The target is a HEPN domain-containing protein from Cyanobacteriota: MASEQSHREQAELNQQAAQDLRDTKPDWAVTMCFYSALHWVEFYAKTHGCDNLGQQYPGRSLHESRTQYVDDLARDLGNRALRKAYEELERTSKKSRYLQNINTNSREFFNKQKKEVNKSFENLRIITQLLS

We start from this nanobody, numbered sequentially along its chain: EVQLVESGGGLVQPGGSLRLSCAASGFTISDYYMAWFRQAPGKEREFVAESKLDGGTVYGASVVGRFTMSRDDSKNTVYLQMNSLRAEDTAVYYCAALSTASEDEVSLYWGQGTLVTVSS

Backbone model:
């Protein structure tokens, strides 16, 4: 069973991987941003009285339980940015395969991709500040 | 336990060809996005090619039309066929693997690299 320290370590490794890929493989970078945030949620839950998110919300998948935990935590903290950041990170990660069109030199595509990558890193910064 | 081992690098003349291999152990490549990256001395790592789970391949602009990536699931190996090589293709080539989002956890693995030198 993963410890809170294991989750912290994985969150930090995934953040470093995202930084290393930011300019060269942005679709992988945004995926690593989300999976860094995911481990910060697990870390925070384990250090704040929820040892098993899978049991916290009966009848839900683990992914759904983490989302609900973040929703509840954002409400308890009065911090809408937390919920928004996690939701956006997850959404961008699921759509990451559509971020890349590297066989074209379209300035418009490049600018859109850079904007989404920057937003993922900003959202990860928010998650890290609140949950680390 | 998880290992990616690149091979096939070497010295080649401009205009020549090389085929790189990346053998995976400790996991099954059919569940992973597989990619090639390269890093020339003093430069940042550059994306070269990706083999997606849906069977599609994506290439970096500097190599499209010259390089071809493929998979052999039965050998748990990916390949990079490099044709019409140029001096600027000189780099250490790295194989990388990223697990699918269908897992609850995503992992990124890197090989140790194989050196390609394009020189007359």
């Amino acid at each position: 069973m993963a410890s809170e320290q294991s989750h912290r370590e994985q969150a930090e490794l995934n953040q470093q991987a995202a930084q290393d890929l930011r300019d060269t493989k942005p679709d992988w970078a945004v995926t690593m941003c989300f999976y860094s945030a995911l481990h910060w949620v697990e870390f925070y839950a384990k250090t704040h009285g929820c040892d098993n998110l899978g049991q916290q919300y009966p009848g839900r998948s683990l992914h759904e339980s983490r989302t609900q935990y973040v929703d509840d935590l954002a409400r308890d903290l009065g911090n809408r940015a937390l919920r928004k950041a996690y939701e956006e990170l997850e959404r961008t990660s699921k759509k990451s395969r559509y971020l890349q069109n590297i066989n074209t030199n379209s300035r418009e595509f490049f600018n859109k991709q850079k904007k989404e990558v920057n937003k993922s890193f900003e959202n990860l910064r928010i998650i890290t500040q609140l949950l680390s | 336990e998880v290992q990616l081992v690149e091979s096939g690098g070497g010295l080649v003349q401009p205009g020549g060809s090389l085929r790189l291999s990346c053998a995976a152990s400790g996991f099954t490549i059919s569940d992973y996005y597989m990619a090639w990256f390269r890093q020339a001395p003093g430069k940042e790592r550059e994306f070269v090619a990706e083999s997606k789970l849906d069977g599609g391949t994506v290439y970096g602009a500097s190599v499209v039309g010259r390089f071809t990536m493929s998979r052999d699931d039965s050998k748990n190996t990916v390949y990079l066929q490099m044709n019409s090589l140029r001096a600027e293709d000189t780099a250490v080539y790295y194989c990388a693997a990223l697990s699918t989002a269908s897992e609850d956890e995503v992992s990124l693995y890197w090989g140790q690299g194989t050196l390609v030198t394009v020189s007359s």

Every structure and outcome here is a computer prediction, and none has been checked by experiment.

## Mutant 1: E50R, L98Y

In the binder's CDR2, E50 forms a salt bridge with target K25 and a hydrogen bond with W28, while L98 in CDR3 rests against that same tryptophan. With the starting design as the baseline, E50R and L98Y sharply lower predicted affinity. No reliable complex emerges, perhaps because arginine puts a positive charge beside K25.

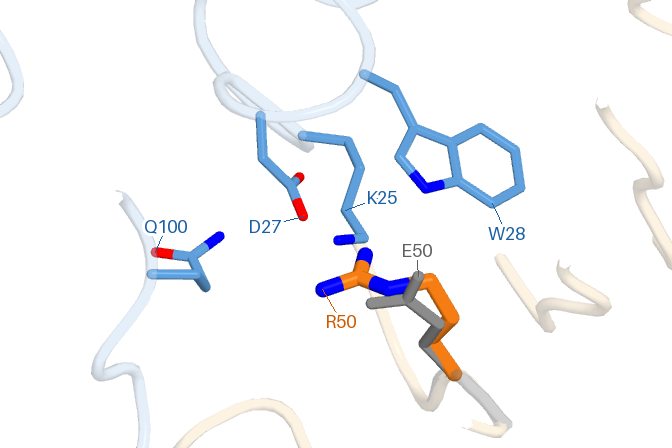
E50R, overlaid on the parent pose near K25, D27 and W28, with the old side chain gray, the new one orange and target residues blue. Only one of the repeated predictions is pictured each time, with dashes for its possible hydrogen bonds; the discussion ignores those that don't recur across predictions.

## Mutant 2: L98R, A101F

L98R replaces that leucine on target W28, and A101F enlarges a CDR3 residue that grazes target Y35. According to the model, binding decreases greatly. The binder's position becomes uncertain; charge in a greasy contact is one plausible cause.

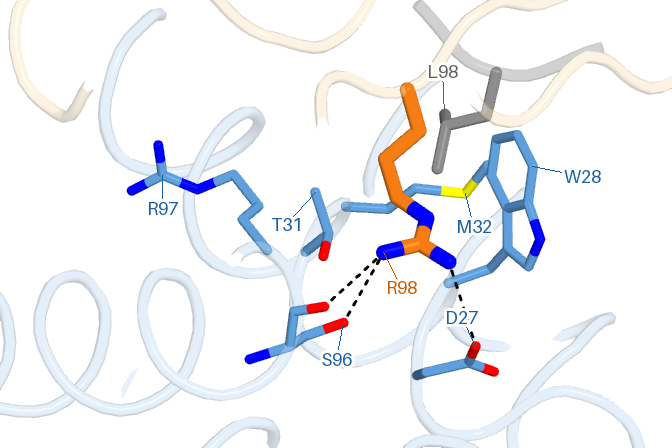
L98R near target W28, T31 and M32.

## Mutant 3: V106I, L108V

Further along CDR3, V106 leans on target Y35, and L108 on W28 and M32. V106I with L108V yields a binder predicted to grip far less firmly. It finds no convincing placement. Both residues stay hydrophobic, so shape probably matters here.

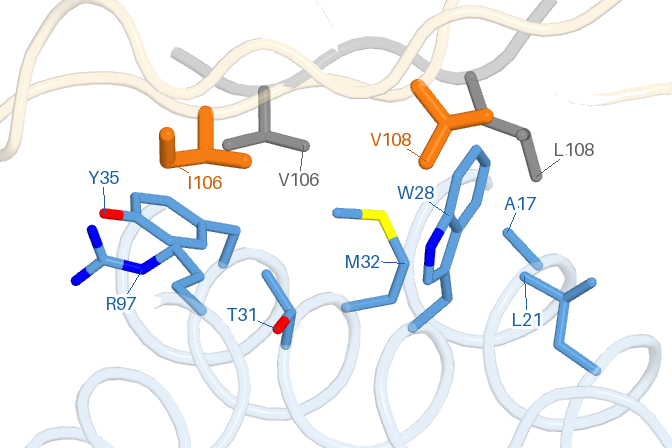
L108V and V106I near target W28, M32 and Y35.

## Mutant 4: A96N, A97M, L108T

All three CDR3 positions touch target W28, although A97 only just does. With A96N, A97M and L108T, predicted binding deteriorates badly. The complex is unresolved, possibly because asparagine and threonine bring polar groups to a hydrophobic patch.

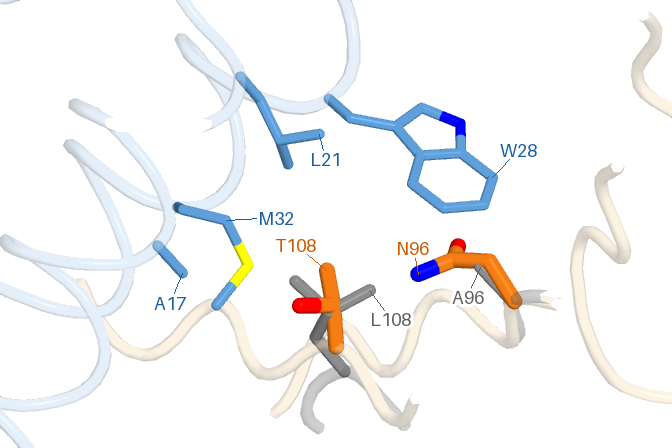
L108T and A96N, overlaid on the parent pose near target L21, W28 and M32.

## Mutant 5: L98W, A101V, E103G

Binder L98 contacts target W28, A101 brushes Y35, and E103 brushes Y35 and H63. If we introduce L98W, A101V and E103G, the target is expected to find a much looser partner. No dependable pose appears. Tryptophan may be too bulky, or glycine may slacken the loop.

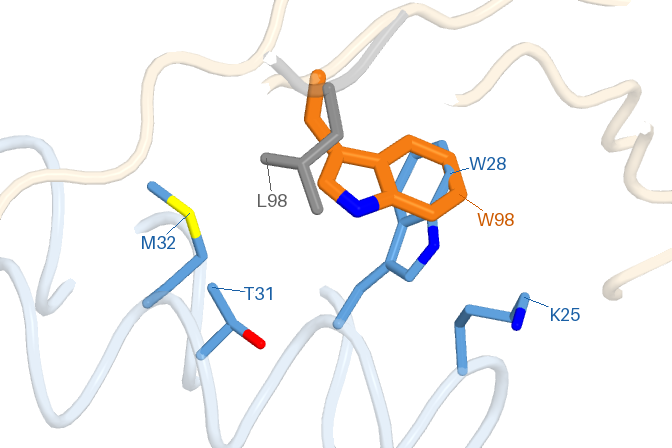
L98W, overlaid on the parent pose near target W28, T31 and M32.

## Mutant 6: A96L, L108R

Binder A96 and L108 both lie against target W28, with L108 also reaching M32. After A96L and L108R, computed affinity is far lower. The model cannot settle on an arrangement, which may reflect crowding at 96 or buried charge at 108.

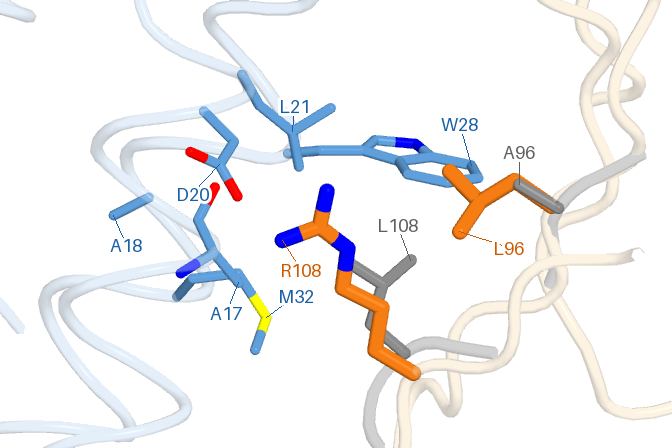
L108R and A96L, overlaid on the parent pose near target L21, W28 and M32.

## Mutant 7: S102M, E103D

In CDR3, S102 has no consistent target contact, and E103 only skims target Y35 and H63. Against the starting design, S102M with E103D raises predicted affinity. M102 lightly touches target Y35, H63 and R97, and D103's backbone hydrogen-bonds to H63. Binder D104 gains contact with target L62, and framework F37 with T24, so the loop may simply sit better. This becomes the parent sequence.

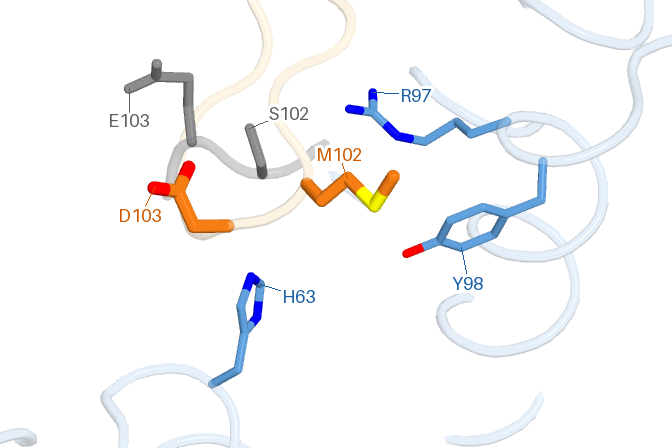
E103D and S102M near target H63, R97 and Y98.

## Mutant 8: D54P, L98I, D103V

D54 in CDR2 grazes target N101, L98 sits on W28, and D103 makes its backbone bond to H63. The model has D54P, L98I and D103V decreasing binding steeply. We get no trustworthy complex; proline and the two beta-branched residues could each strain a loop.

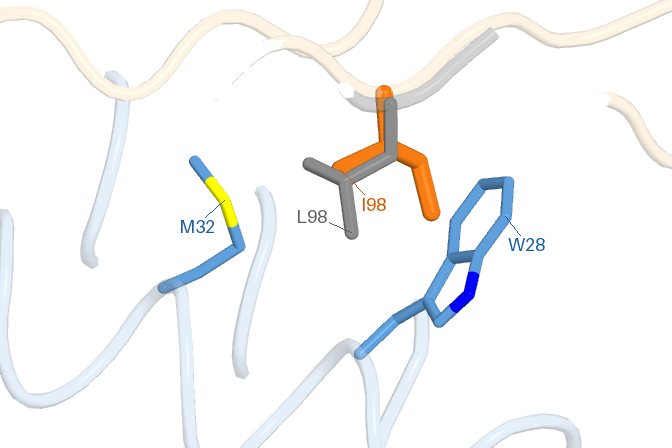
L98I, overlaid on the parent pose near target W28 and M32.

## Mutant 9: L98P, T100P, D104T

Binder L98 meets target W28, T100 brushes R97, and D104 touches L62 and forms a salt bridge with R66. L98P, T100P and D104T give a far weaker predicted grip. The docking is uncertain. Two prolines may distort CDR3, and threonine cannot keep the salt bridge.

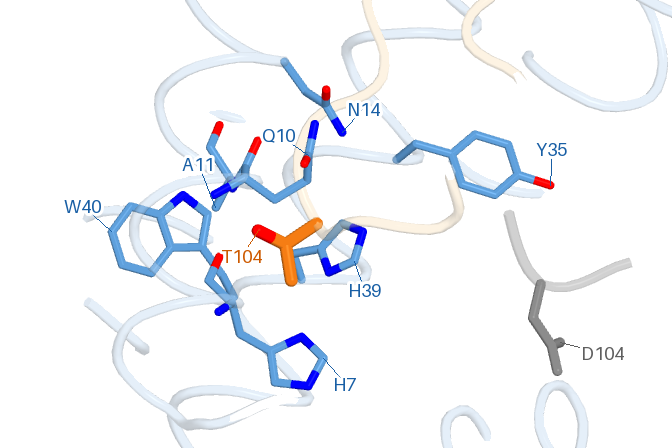
D104T, overlaid on the parent pose near target Q10, Y35 and H39.

## Mutant 10: Y33N, L98F, T100V

Y33 in CDR1 and L98 both rest on target W28, while T100 just reaches R97. With Y33N, L98F and T100V, predicted binding improves over the parent sequence.

N33 scarcely touches W28, but F98 spreads across target W28, T31 and M32, and V100 meets Y35. In CDR2, E50 and K52 gain hydrogen bonds to target Q100, and V58 settles against it. Framework F37 loses target L21 and T24, and F47 its backbone bond to T24. Broader hydrophobic coverage plausibly helps, though we cannot credit one substitution. This is the new parent sequence.

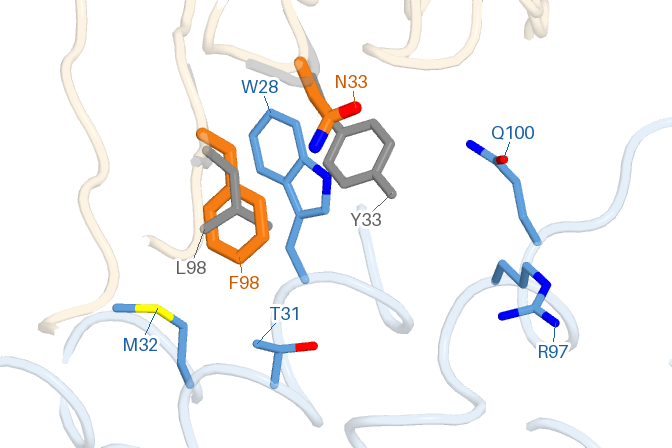
L98F and Y33N near target W28, T31 and M32.

## Mutant 11: V58I, F98L

Binder V58 nestles against target Q100 and I102, and F98 covers W28, T31 and M32. Given V58I and F98L, the binder is expected to be a much looser partner. The pose shifts: L98 keeps only W28, I58 has no steady contact, and both bonds to target Q100 vanish, along with V100's contact with Y35. The two loops may depend on each other for their placement.

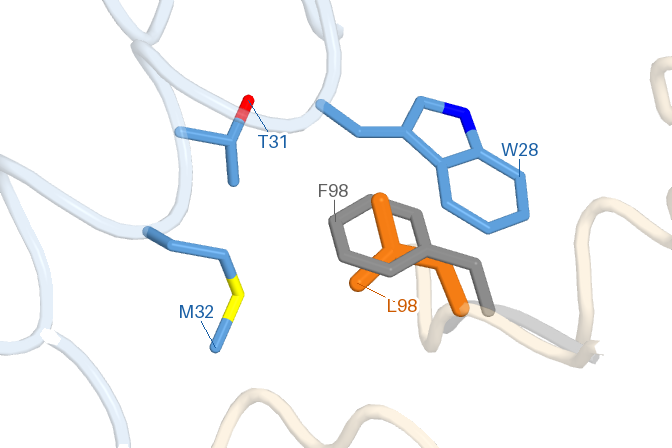
F98L near target W28, T31 and M32.

## Mutant 12: A101S, M102G

In this parent, neither CDR3 residue consistently touches the target. After A101S and M102G, predicted affinity is about the same. The replacements make no steady contacts either, and binder E105 loses its hydrogen bond to target H39, suggesting that neither these side chains nor that bond contribute much. We keep the parent sequence.

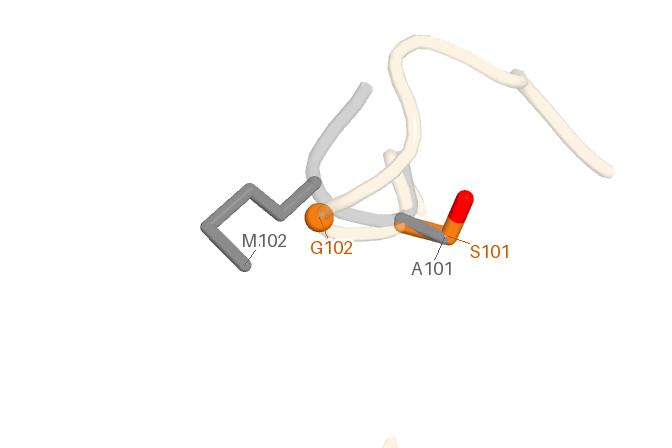
A101S and M102G, with no target residue close enough to draw.

## Mutant 13: E50D, V100I

Binder E50 pairs with target K25 and hydrogen-bonds to W28 and Q100, despite the like-charged D27 nearby; V100 contacts Y35. Relative to the parent sequence, E50D with V100I greatly lowers computed affinity. No reliable pose remains. Aspartate keeps the charge but may lack the reach, or isoleucine may crowd Y35.

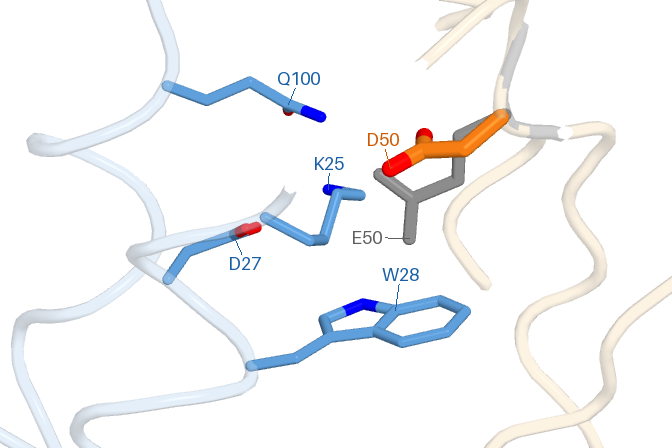
E50D, overlaid on the parent pose near target K25, D27, W28 and Q100.

## Mutant 14: E50Q, V58A, A96V

These substitutions alter E50's partnership with target K25, V58's contact with Q100 and I102, and A96's with W28. According to the model, binding falls drastically. The complex is poorly defined. Glutamine has the length without the charge, though the smaller 58 or larger 96 could also be responsible.

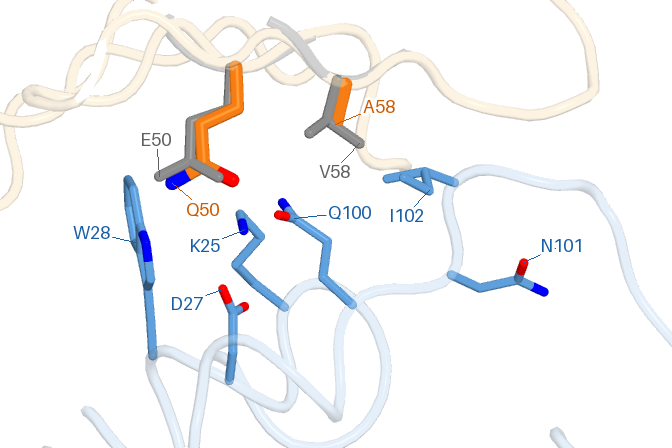
E50Q and V58A, overlaid on the parent pose near target K25, Q100 and I102.

## Mutant 15: V58R, E105S

Binder V58 touches target Q100 and I102, and E105 hydrogen-bonds to H39. V58R with E105S yields a binder predicted to hold less firmly. R58 lies along target Q100 and bonds to its backbone, but misses I102, and S105 has no steady contact. E50 and K52 lose their bonds to Q100, and E50 its packing against W28. Arginine's new bond seems to come at its neighbours' expense.

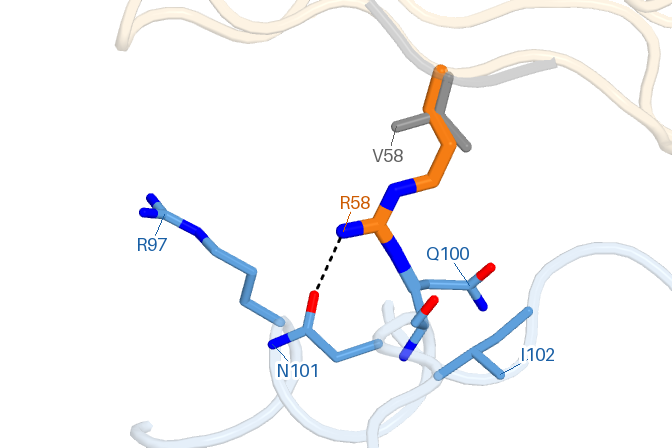
V58R near target Q100, N101 and I102.

## Mutant 16: E50L, K52Y

Both CDR2 residues hydrogen-bond to target Q100, and E50 also engages K25 and W28. With E50L and K52Y, modelled binding deteriorates severely. No credible placement is found, plausibly because leucine offers neither charge nor side-chain hydrogen bonds.

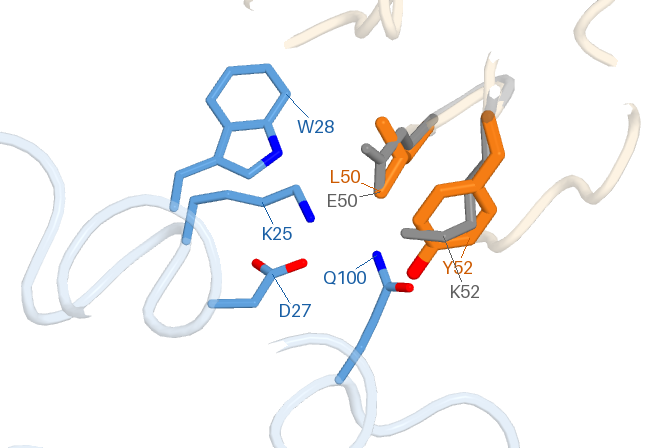
E50L and K52Y, overlaid on the parent pose near target K25, W28 and Q100.

## Mutant 17: F98L, V100T, V106A

Binder F98 spans target W28, T31 and M32, V100 meets Y35, and V106 meets M32 and Y35. If we introduce F98L, V100T and V106A, the target is expected to find a looser partner. In a different pose, L98 contacts target W28, T31 and R97, T100 grazes R97, and A106's backbone bonds to Y35 and H63. None touches M32, so lost hydrophobic packing is a likely cost.

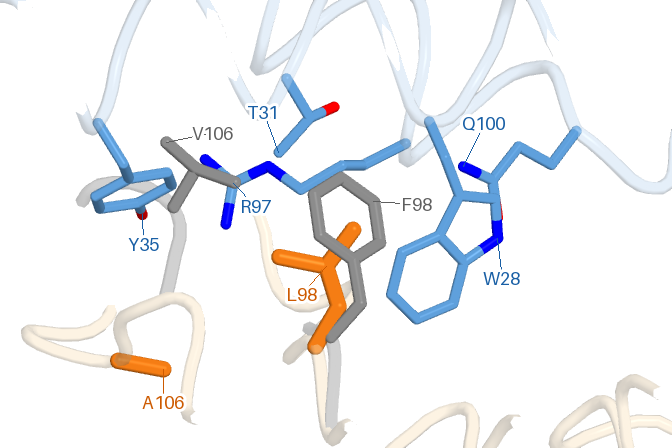
F98L and V106A near target W28, T31 and Y35, with the old binder overlaid on the new pose.

## What this target wants

The best design is mutant 10, which carries Y33N, L98F, T100V, S102M and E103D. It has a confidently modelled interface and far better predicted binding than the start: EVQLVESGGGLVQPGGSLRLSCAASGFTISDYNMAWFRQAPGKEREFVAESKLDGGTVYGASVVGRFTMSRDDSKNTVYLQMNSLRAEDTAVYYCAAFSVAMDDEVSLYWGQGTLVTVSS

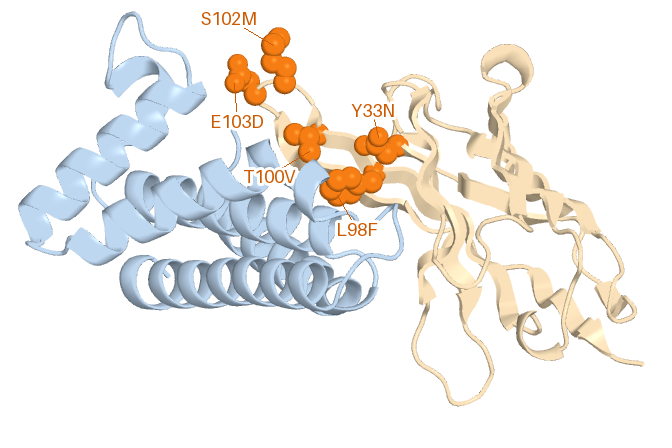
The final complex, with the target pale blue, the binder pale orange and side chains that differ from the start as orange spheres.

The predictions favor a hydrophobic pocket around target W28, built from small alanines at binder positions 35 and 96, phenylalanines at 37 and 98, and leucine at 108. Valines at 100 and 106 extend the coverage to target Y35, and framework W110 covers L21. In CDR2, they favor glutamate at 50 for target K25, W28 and Q100, lysine at 52 for Q100, and compact valine at 58 for Q100 and I102. Binder positions 101 and 102 appear tolerant of small residues.

The predictions discourage replacing binder E50, putting charged or polar residues at 96, 98 or 108, adding prolines to the loops, and resizing the core hydrophobic side chains. Because every mutant combines substitutions, these preferences remain inferences.